Antibody recognition of an archaeal transcription elongation factor

The surface covered by this antibody Fv consists mainly of a helix and a neighbouring cysteine-bearing loop on its target, an archaeal transcription elongation factor. The heavy chain lies chiefly against the helix and the light chain against the loop. All structures and binding effects described here are computed, and none is measured.

Target sequence: MGRRRKKIIKLPKKRVPTVFLCPSCGKEAIKVEIDRKSNTATVKCGSCGLTREVKIKSIYGEVDAYCMFIDSYYVSSEAPADESGEREG

Starting design: VH: QVQLVESGPEMRKPGESLKISCKTSGYNFALSYIAWVRQLPGKGLQWMGIISAFSGAKRYHPSVQGHVTMSTDSSLTTAYLQWSSLKASDTGIYYCARRPFFGPERFGFGSWGQGTLVTVSS VL: DIQLTQSPDSLAVSLGERATINCKSSQSLLLSRSGRNQLAWYQHKSGQPPKLLFFWASTRASGVSDRFSGSGSGTDFTLTIDNLQAEDVALYYCQHNLRGLYNFGQGTKLEIK

The two are predicted to dock like this:
Amino acid sequence: MGRRRKKIIKLPKKRVPTVFLCPSCGKEAIKVEIDRKSNTATVKCGSCGLTREVKIKSIYGEVDAYCMFIDSYYVSSEAPADESGEREG
Amino acid sequence: QVQLVESGPEMRKPGESLKISCKTSGYNFALSYIAWVRQLPGKGLQWMGIISAFSGAKRYHPSVQGHVTMSTDSSLTTAYLQWSSLKASDTGIYYCARRPFFGPERFGFGSWGQGTLVTVSS
Amino acid sequence: DIQLTQSPDSLAVSLGERATINCKSSQSLLLSRSGRNQLAWYQHKSGQPPKLLFFWASTRASGVSDRFSGSGSGTDFTLTIDNLQAEDVALYYCQHNLRGLYNFGQGTKLEIK
């Protein structure tokens, strides 16, 4: 039996947040819009105008897409070209 | 009830490999980053790097980049720090710390492991 | 890179008195639109992990005594401990968390006089 895919993000509340914290300007003004046809999400800050598109998996909700965006935002610094100990892939 | 439990003390010689662990519980593992912070003898706290439990994205402090590797295993809810070749100057205490994705305390490291003493000497 | 410089490197303060620890950043830690400073304070006692005291420079973390306060903005920050107790003997660190970096200041050792 293969491993089951699991929901990556569970929040303790009944409802999913409609806006998120912007890592650039610090306002709670990020909205996520999912495009199921392309499996992408558009992340836009209503305060500072930051806009990014991230790839998502078909099972991702808005919270998952936001977490993917946050990770990509903070990885923008340069990494060494030759990192030992790369995980699979 | 957030807990981070690190693996026990380690004694090694220069040039040997080592992998230490940080077992987590009490929260959804994918909803946080794990940071590694060390204290070398006679020195203050030094941030070494941070890894996302969500995507595996990671960022190292330049002083340790290329020398250590961070990783996670979501099925074991565990973060790891490893060396392929230890130096005597790696002797120190190594802490893991949690930074959540959400909540007001995501702007600091609010939960910590107890520390792993690593001793590297000939 | 953002440098954090604490002062003094060490201090001794009598029980019941006020201890003051300063942290200076080489760059502003203030996010313009939120008005929040990306600075945290930690207490590190021997044999224990570090403990978060404040984030956003002045927001008290859960379980931190009212005797502690954080203040300042931009590049200059202060940790104040009123009515000093023996249990407050520790190293104290500021830390920035701007742009996904988490560097600490060099630390300040607090002792009882």

Numbering is sequential along each chain. Binder residues are labelled heavy or light, and all others belong to the target.

The first variant is heavy F101H/R106M. At the start, heavy Phe101 rests against Cys67, Ile70 and Asp71, while heavy Arg106 forms a salt bridge with Glu28. Predicted engagement with the target intensifies, and both mutations are kept. In a shifted pose, the histidine hydrogen-bonds to Asp71 and the methionine meets Tyr74. A polar partner may suit the aspartate, although neither mutation is isolated here.

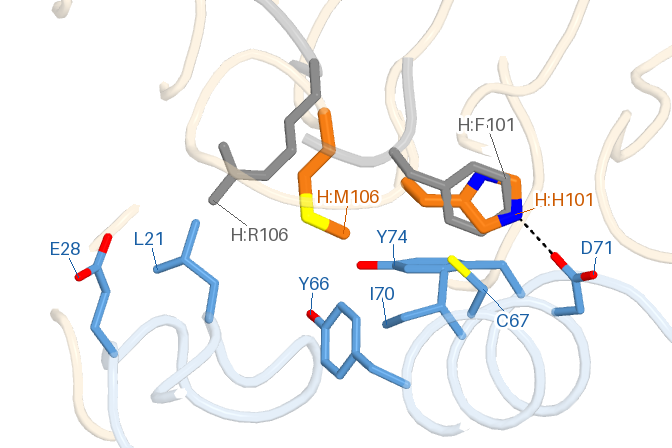
Heavy F101H/R106M near Glu28, Asp71 and Tyr74, with old side chains gray, new ones orange and target residues blue. The close-ups each come from a single predicted structure, whose polar contacts are dashed; the text counts only contacts that most of the models share.

Heavy A57I with light L31D alters an alanine touching Val75 and a leucine touching Ser24 and Cys25. Built from the best design so far, this variant is modelled as the weaker binder. The isoleucine still reaches Val75, but the aspartate only grazes Ser24 and Tyr73, perhaps shedding water without gaining hydrogen bonds.

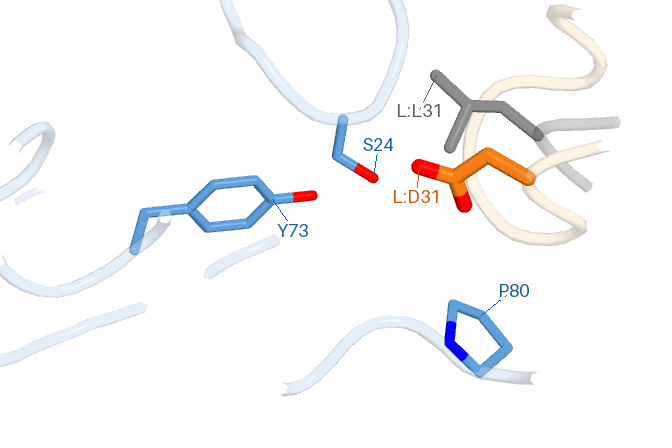
Light L31D near Ser24 and Tyr73, with the old binder laid onto the new pose.

Heavy Y33K is paired with light R33F. The tyrosine hydrogen-bonds to Ile70 and Asp71 and touches Val75, while the arginine contacts Cys25, Ser47 and Cys48. According to the prediction, the variant binds worse than the best design so far. The pose moves, leaving the lysine against Asp71 and the phenylalanine against Pro80. Lost contacts at either site could be responsible.

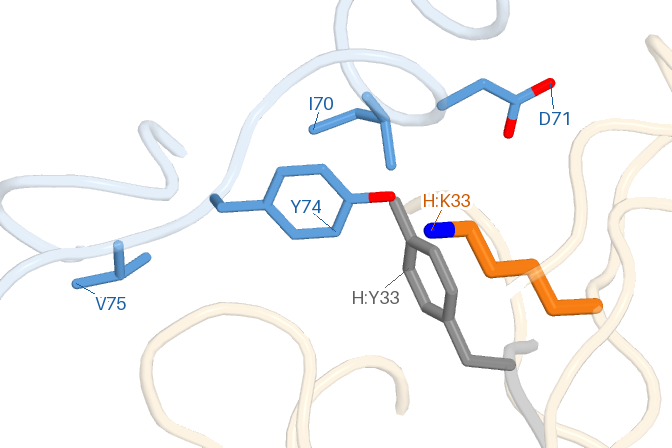
Heavy Y33K beside Ile70, Asp71, Tyr74 and Val75.

Light L31D/S34G replaces the leucine beside Ser24 and Cys25, along with a serine that bonds to the Cys25 backbone and touches Gly26. Computed affinity rises, and both mutations are carried forward. The binder resettles, with light Asp31 hydrogen-bonding to Ser24 and Tyr73, and light Ser32 to Ser24. The glycine makes little contact, but its flexibility may let the aspartate reach hydroxyl groups it previously only brushed.

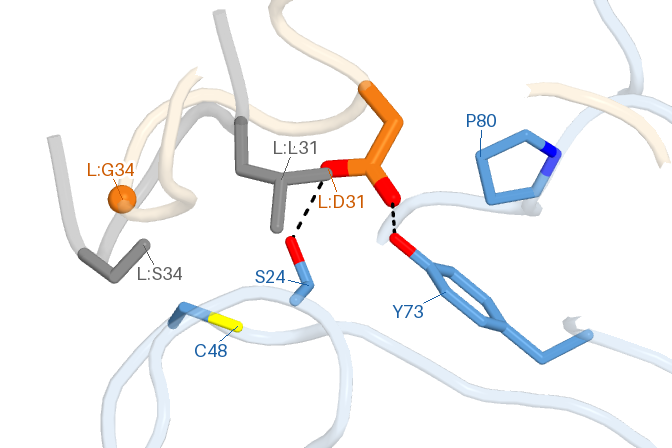
Light L31D/S34G near Ser24, Cys48 and Tyr73, with the old binder laid onto the new pose.

Heavy F54M with light Q38E changes a phenylalanine seated among Tyr60, Asp64, Cys67 and Met68, and a glutamine skimming Pro23, Ser24 and Tyr73. We would expect binding far weaker than that of the best design so far. Methionine keeps the ring's neighbours and glutamate skims Pro23, while heavy His101 loses Ile70. A flexible chain may substitute poorly for a flat ring, though the added charge could also contribute.

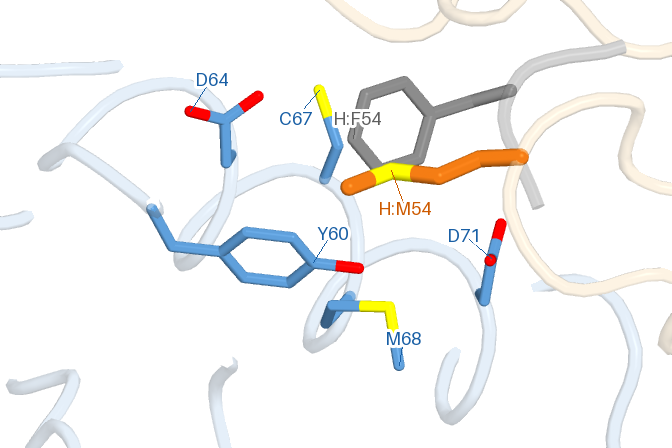
Heavy F54M among Tyr60, Asp64, Cys67 and Met68.

Light D31L alone restores leucine in place of the aspartate bonded to Ser24 and Tyr73. Engagement is predicted to fade. The pose shifts, and the leucine makes only glancing contact with those residues. This isolates the aspartate's contribution in the presence of light Gly34, and suggests that the target's hydroxyls favor a hydrogen-bond acceptor.

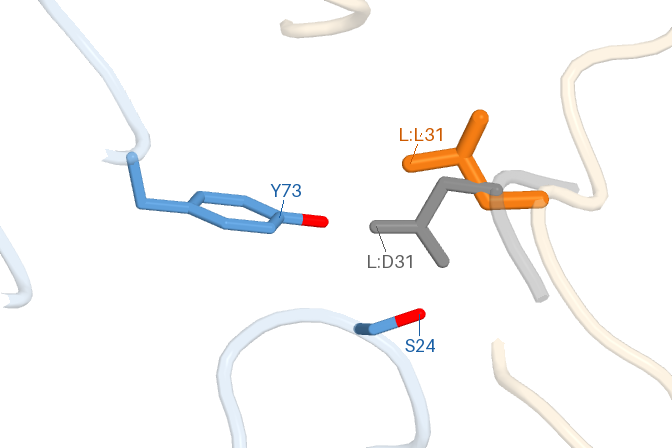
Light D31L near Ser24 and Tyr73, with the old binder laid onto the new pose.

Light R36S shortens an arginine that lies against Cys25 and bonds to the backbones of Ser24 and Cys25. The modelled binder is neither stronger nor weaker, and the mutation is not adopted. Serine still bonds to the Ser24 backbone, and light Gly34 gains a bond to Ser24, so the long side chain appears dispensable.

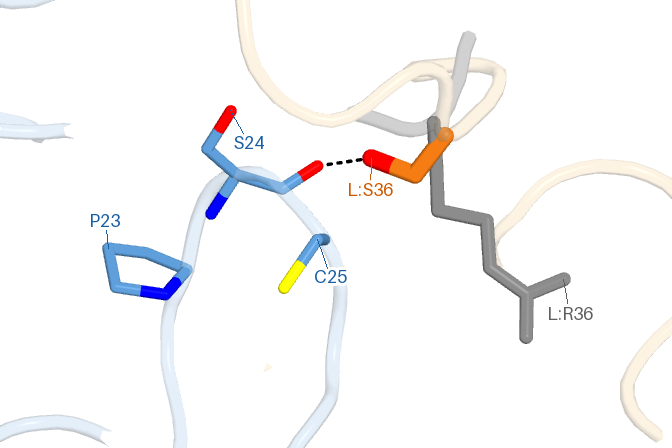
Light R36S beside Pro23, Ser24 and Cys25.

Heavy F54V exchanges the ring contacting Tyr60, Asp64, Cys67 and Met68 for a small branched side chain. The prediction has it binding far worse than the best design so far. Valine scarcely reaches Cys67 and Asp71, and is probably too short to cover this part of the helix.

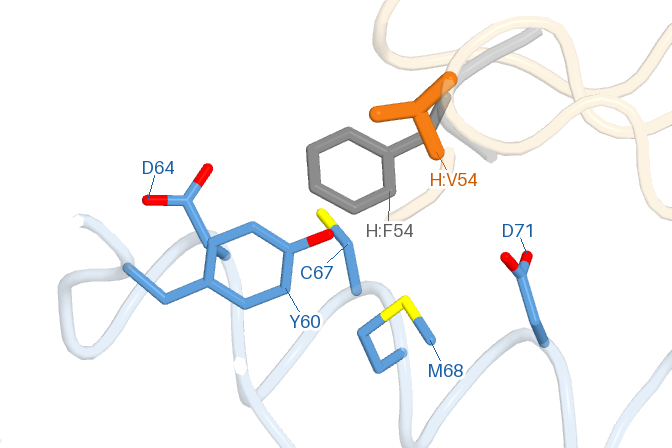
Heavy F54V with Tyr60, Asp64, Cys67, Met68 and Asp71.

Heavy F54I/S55Y replaces the same ring and the adjacent serine, which hydrogen-bonds to Asp71. With these mutations, predicted affinity falls steeply. Isoleucine finds no stable contact, and tyrosine leans on Cys67 and Met68 without the serine's bond. An aromatic group one position along seems unable to make up for these losses.

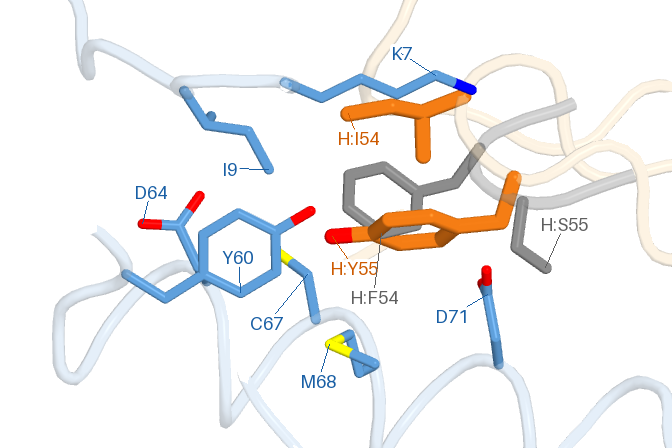
Heavy F54I/S55Y with Tyr60, Asp64, Cys67, Met68 and Asp71.

Heavy Y33F/H101F changes two hydrogen-bond partners of Asp71: the tyrosine, which also touches Ile70, Tyr74 and Val75, and the histidine, which touches Cys67 and Ile70. Expected binding is on par with the best design so far, which stays unchanged. Both phenylalanines preserve the packing without the hydrogen bonds. Either those bonds add little overall, or the two mutations offset each other.

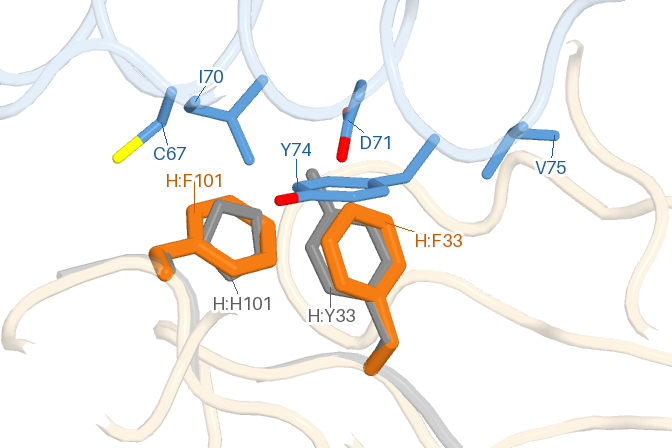
Heavy Y33F/H101F along Cys67, Ile70, Asp71, Tyr74 and Val75.

Heavy S52N enlarges another serine hydrogen-bonded to Asp71. Computed engagement fades sharply. The variant cannot be placed reliably on the target, so there are no trustworthy contacts to explain the result. One possibility is that only a small side chain fits here.

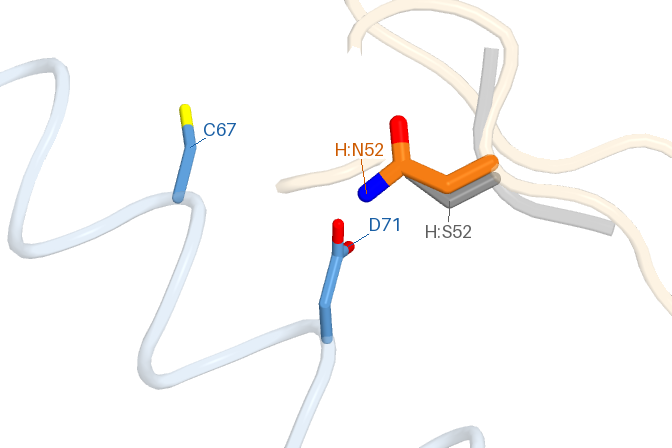
Heavy S52N near Cys67 and Asp71, with the variant laid onto the earlier design's pose.

Light D31R/R36S alters the aspartate bonded to Ser24 and Tyr73 and the arginine alongside Ser24 and Cys25. The result is a weaker predicted binder than the best design so far. Light Arg31 touches Tyr73 but lacks the aspartate's bonds and approaches the target's Arg52, while the serine holds the Ser24 backbone. Since light R36S alone is neutral, the lost bonds and charge repulsion at light position 31 are the likelier causes.

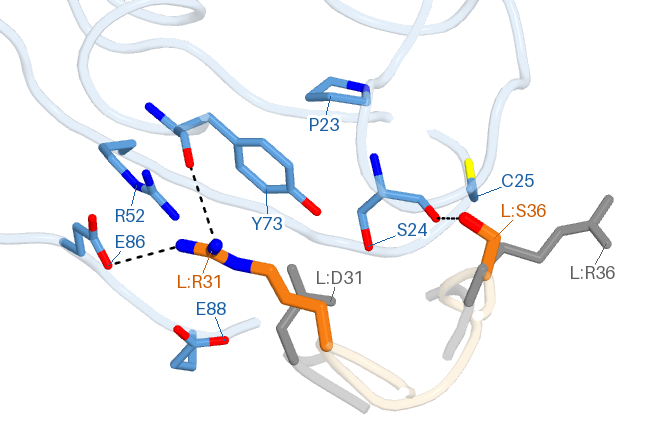
Light D31R/R36S near the target's Ser24, Cys25, Arg52 and Tyr73.

Heavy H101F with light D31L replaces the histidine bonded to Asp71 and the aspartate bonded to Ser24 and Tyr73. According to the prediction, it binds far worse than the best design so far. Phenylalanine touches Cys67 and Asp71 without bonding, and leucine hardly meets Ser24 and Tyr73. The loss exceeds that of light D31L alone, suggesting that the histidine matters in this setting, although its replacement is tolerated alongside heavy Y33F.

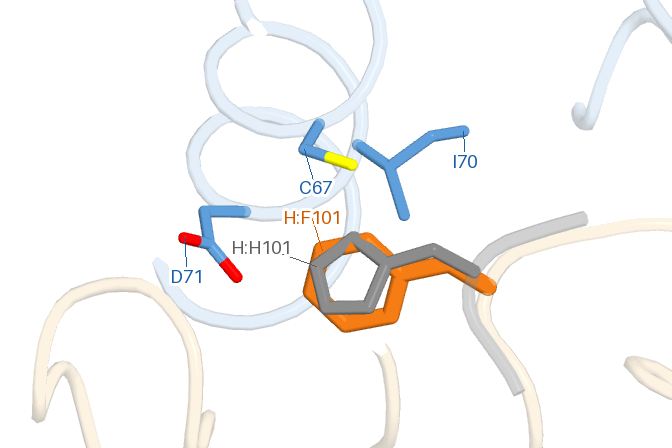
Heavy H101F beside Cys67, Ile70 and Asp71.

Heavy A57L/R99M modifies an alanine now just brushing Val75 and an arginine lying against Tyr74. Modelled affinity falls. Leucine reaches Asp71 and Val75, methionine retains Tyr74, and heavy Met106 loses Ile70. These contacts give no clear explanation, though both variants that enlarge heavy Ala57 fare worse, hinting that bulk there is unhelpful.

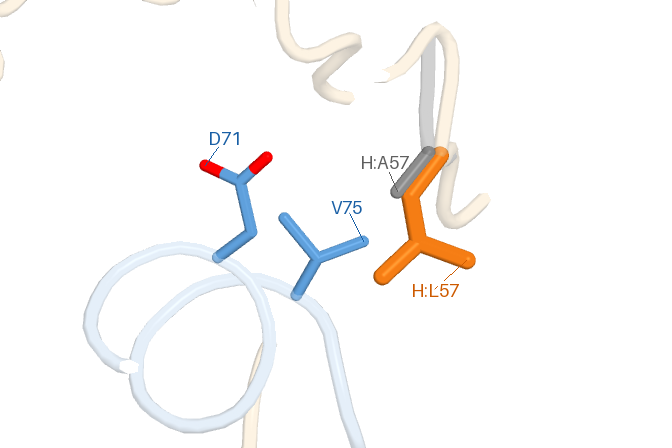
Heavy A57L beside Asp71 and Val75.

Heavy Y33L replaces the tyrosine that spans Ile70, Asp71, Tyr74 and Val75 and hydrogen-bonds to Ile70 and Asp71. We would expect stronger binding than from the best design so far, and the mutation is retained. Leucine touches only Tyr74, but heavy Ser52 now nestles against Asp71, heavy Ser55 meets Met68, and light Arg33 bonds to the Cys48 backbone. A smaller nonpolar residue may let nearby loops settle closer while preserving contact with Tyr74, which phenylalanine also makes and lysine does not.

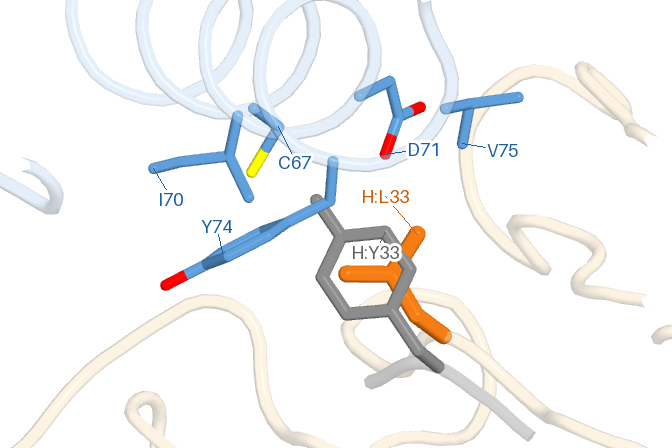
Heavy Y33L with Cys67, Ile70, Asp71, Tyr74 and Val75.

The best design overall combines heavy Y33L/F101H/R106M with light L31D/S34G. It is predicted to bind far better than the starting design, and its interface is modelled with confidence.

Final design: VH: QVQLVESGPEMRKPGESLKISCKTSGYNFALSLIAWVRQLPGKGLQWMGIISAFSGAKRYHPSVQGHVTMSTDSSLTTAYLQWSSLKASDTGIYYCARRPHFGPEMFGFGSWGQGTLVTVSS VL: DIQLTQSPDSLAVSLGERATINCKSSQSLLDSRGGRNQLAWYQHKSGQPPKLLFFWASTRASGVSDRFSGSGSGTDFTLTIDNLQAEDVALYYCQHNLRGLYNFGQGTKLEIK

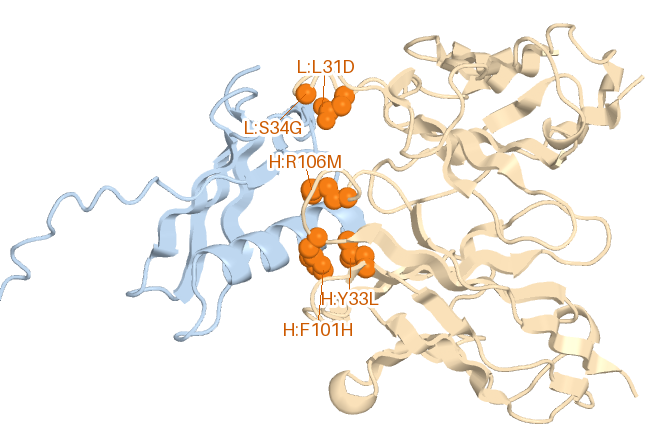
The final complex, with the target pale blue, the binder pale orange and side chains that differ from the start as orange spheres.

Along the helix, the predictions favor an aromatic ring at heavy position 54 and compact hydrogen-bond donors around Asp71, supplied by heavy Ser52, heavy Ser55 and, depending on context, heavy His101. They prefer leucine to tyrosine at heavy position 33, beside Tyr74. Heavy Phe102, heavy Met106 and heavy Phe107 provide nonpolar cover around Phe20 and Leu21, though their individual contributions are untested. At the loop, the favored arrangement is an acceptor for Ser24 at light position 31, accompanied by glycine at light position 34, while light position 36 accepts arginine or serine.

The predictions argue against aliphatic replacements for heavy Phe54, asparagine at heavy position 52, and leucine or arginine at light position 31. Less certainly, because these mutations occur only in pairs, they also disfavor bulk at heavy position 57 and lysine at heavy position 33.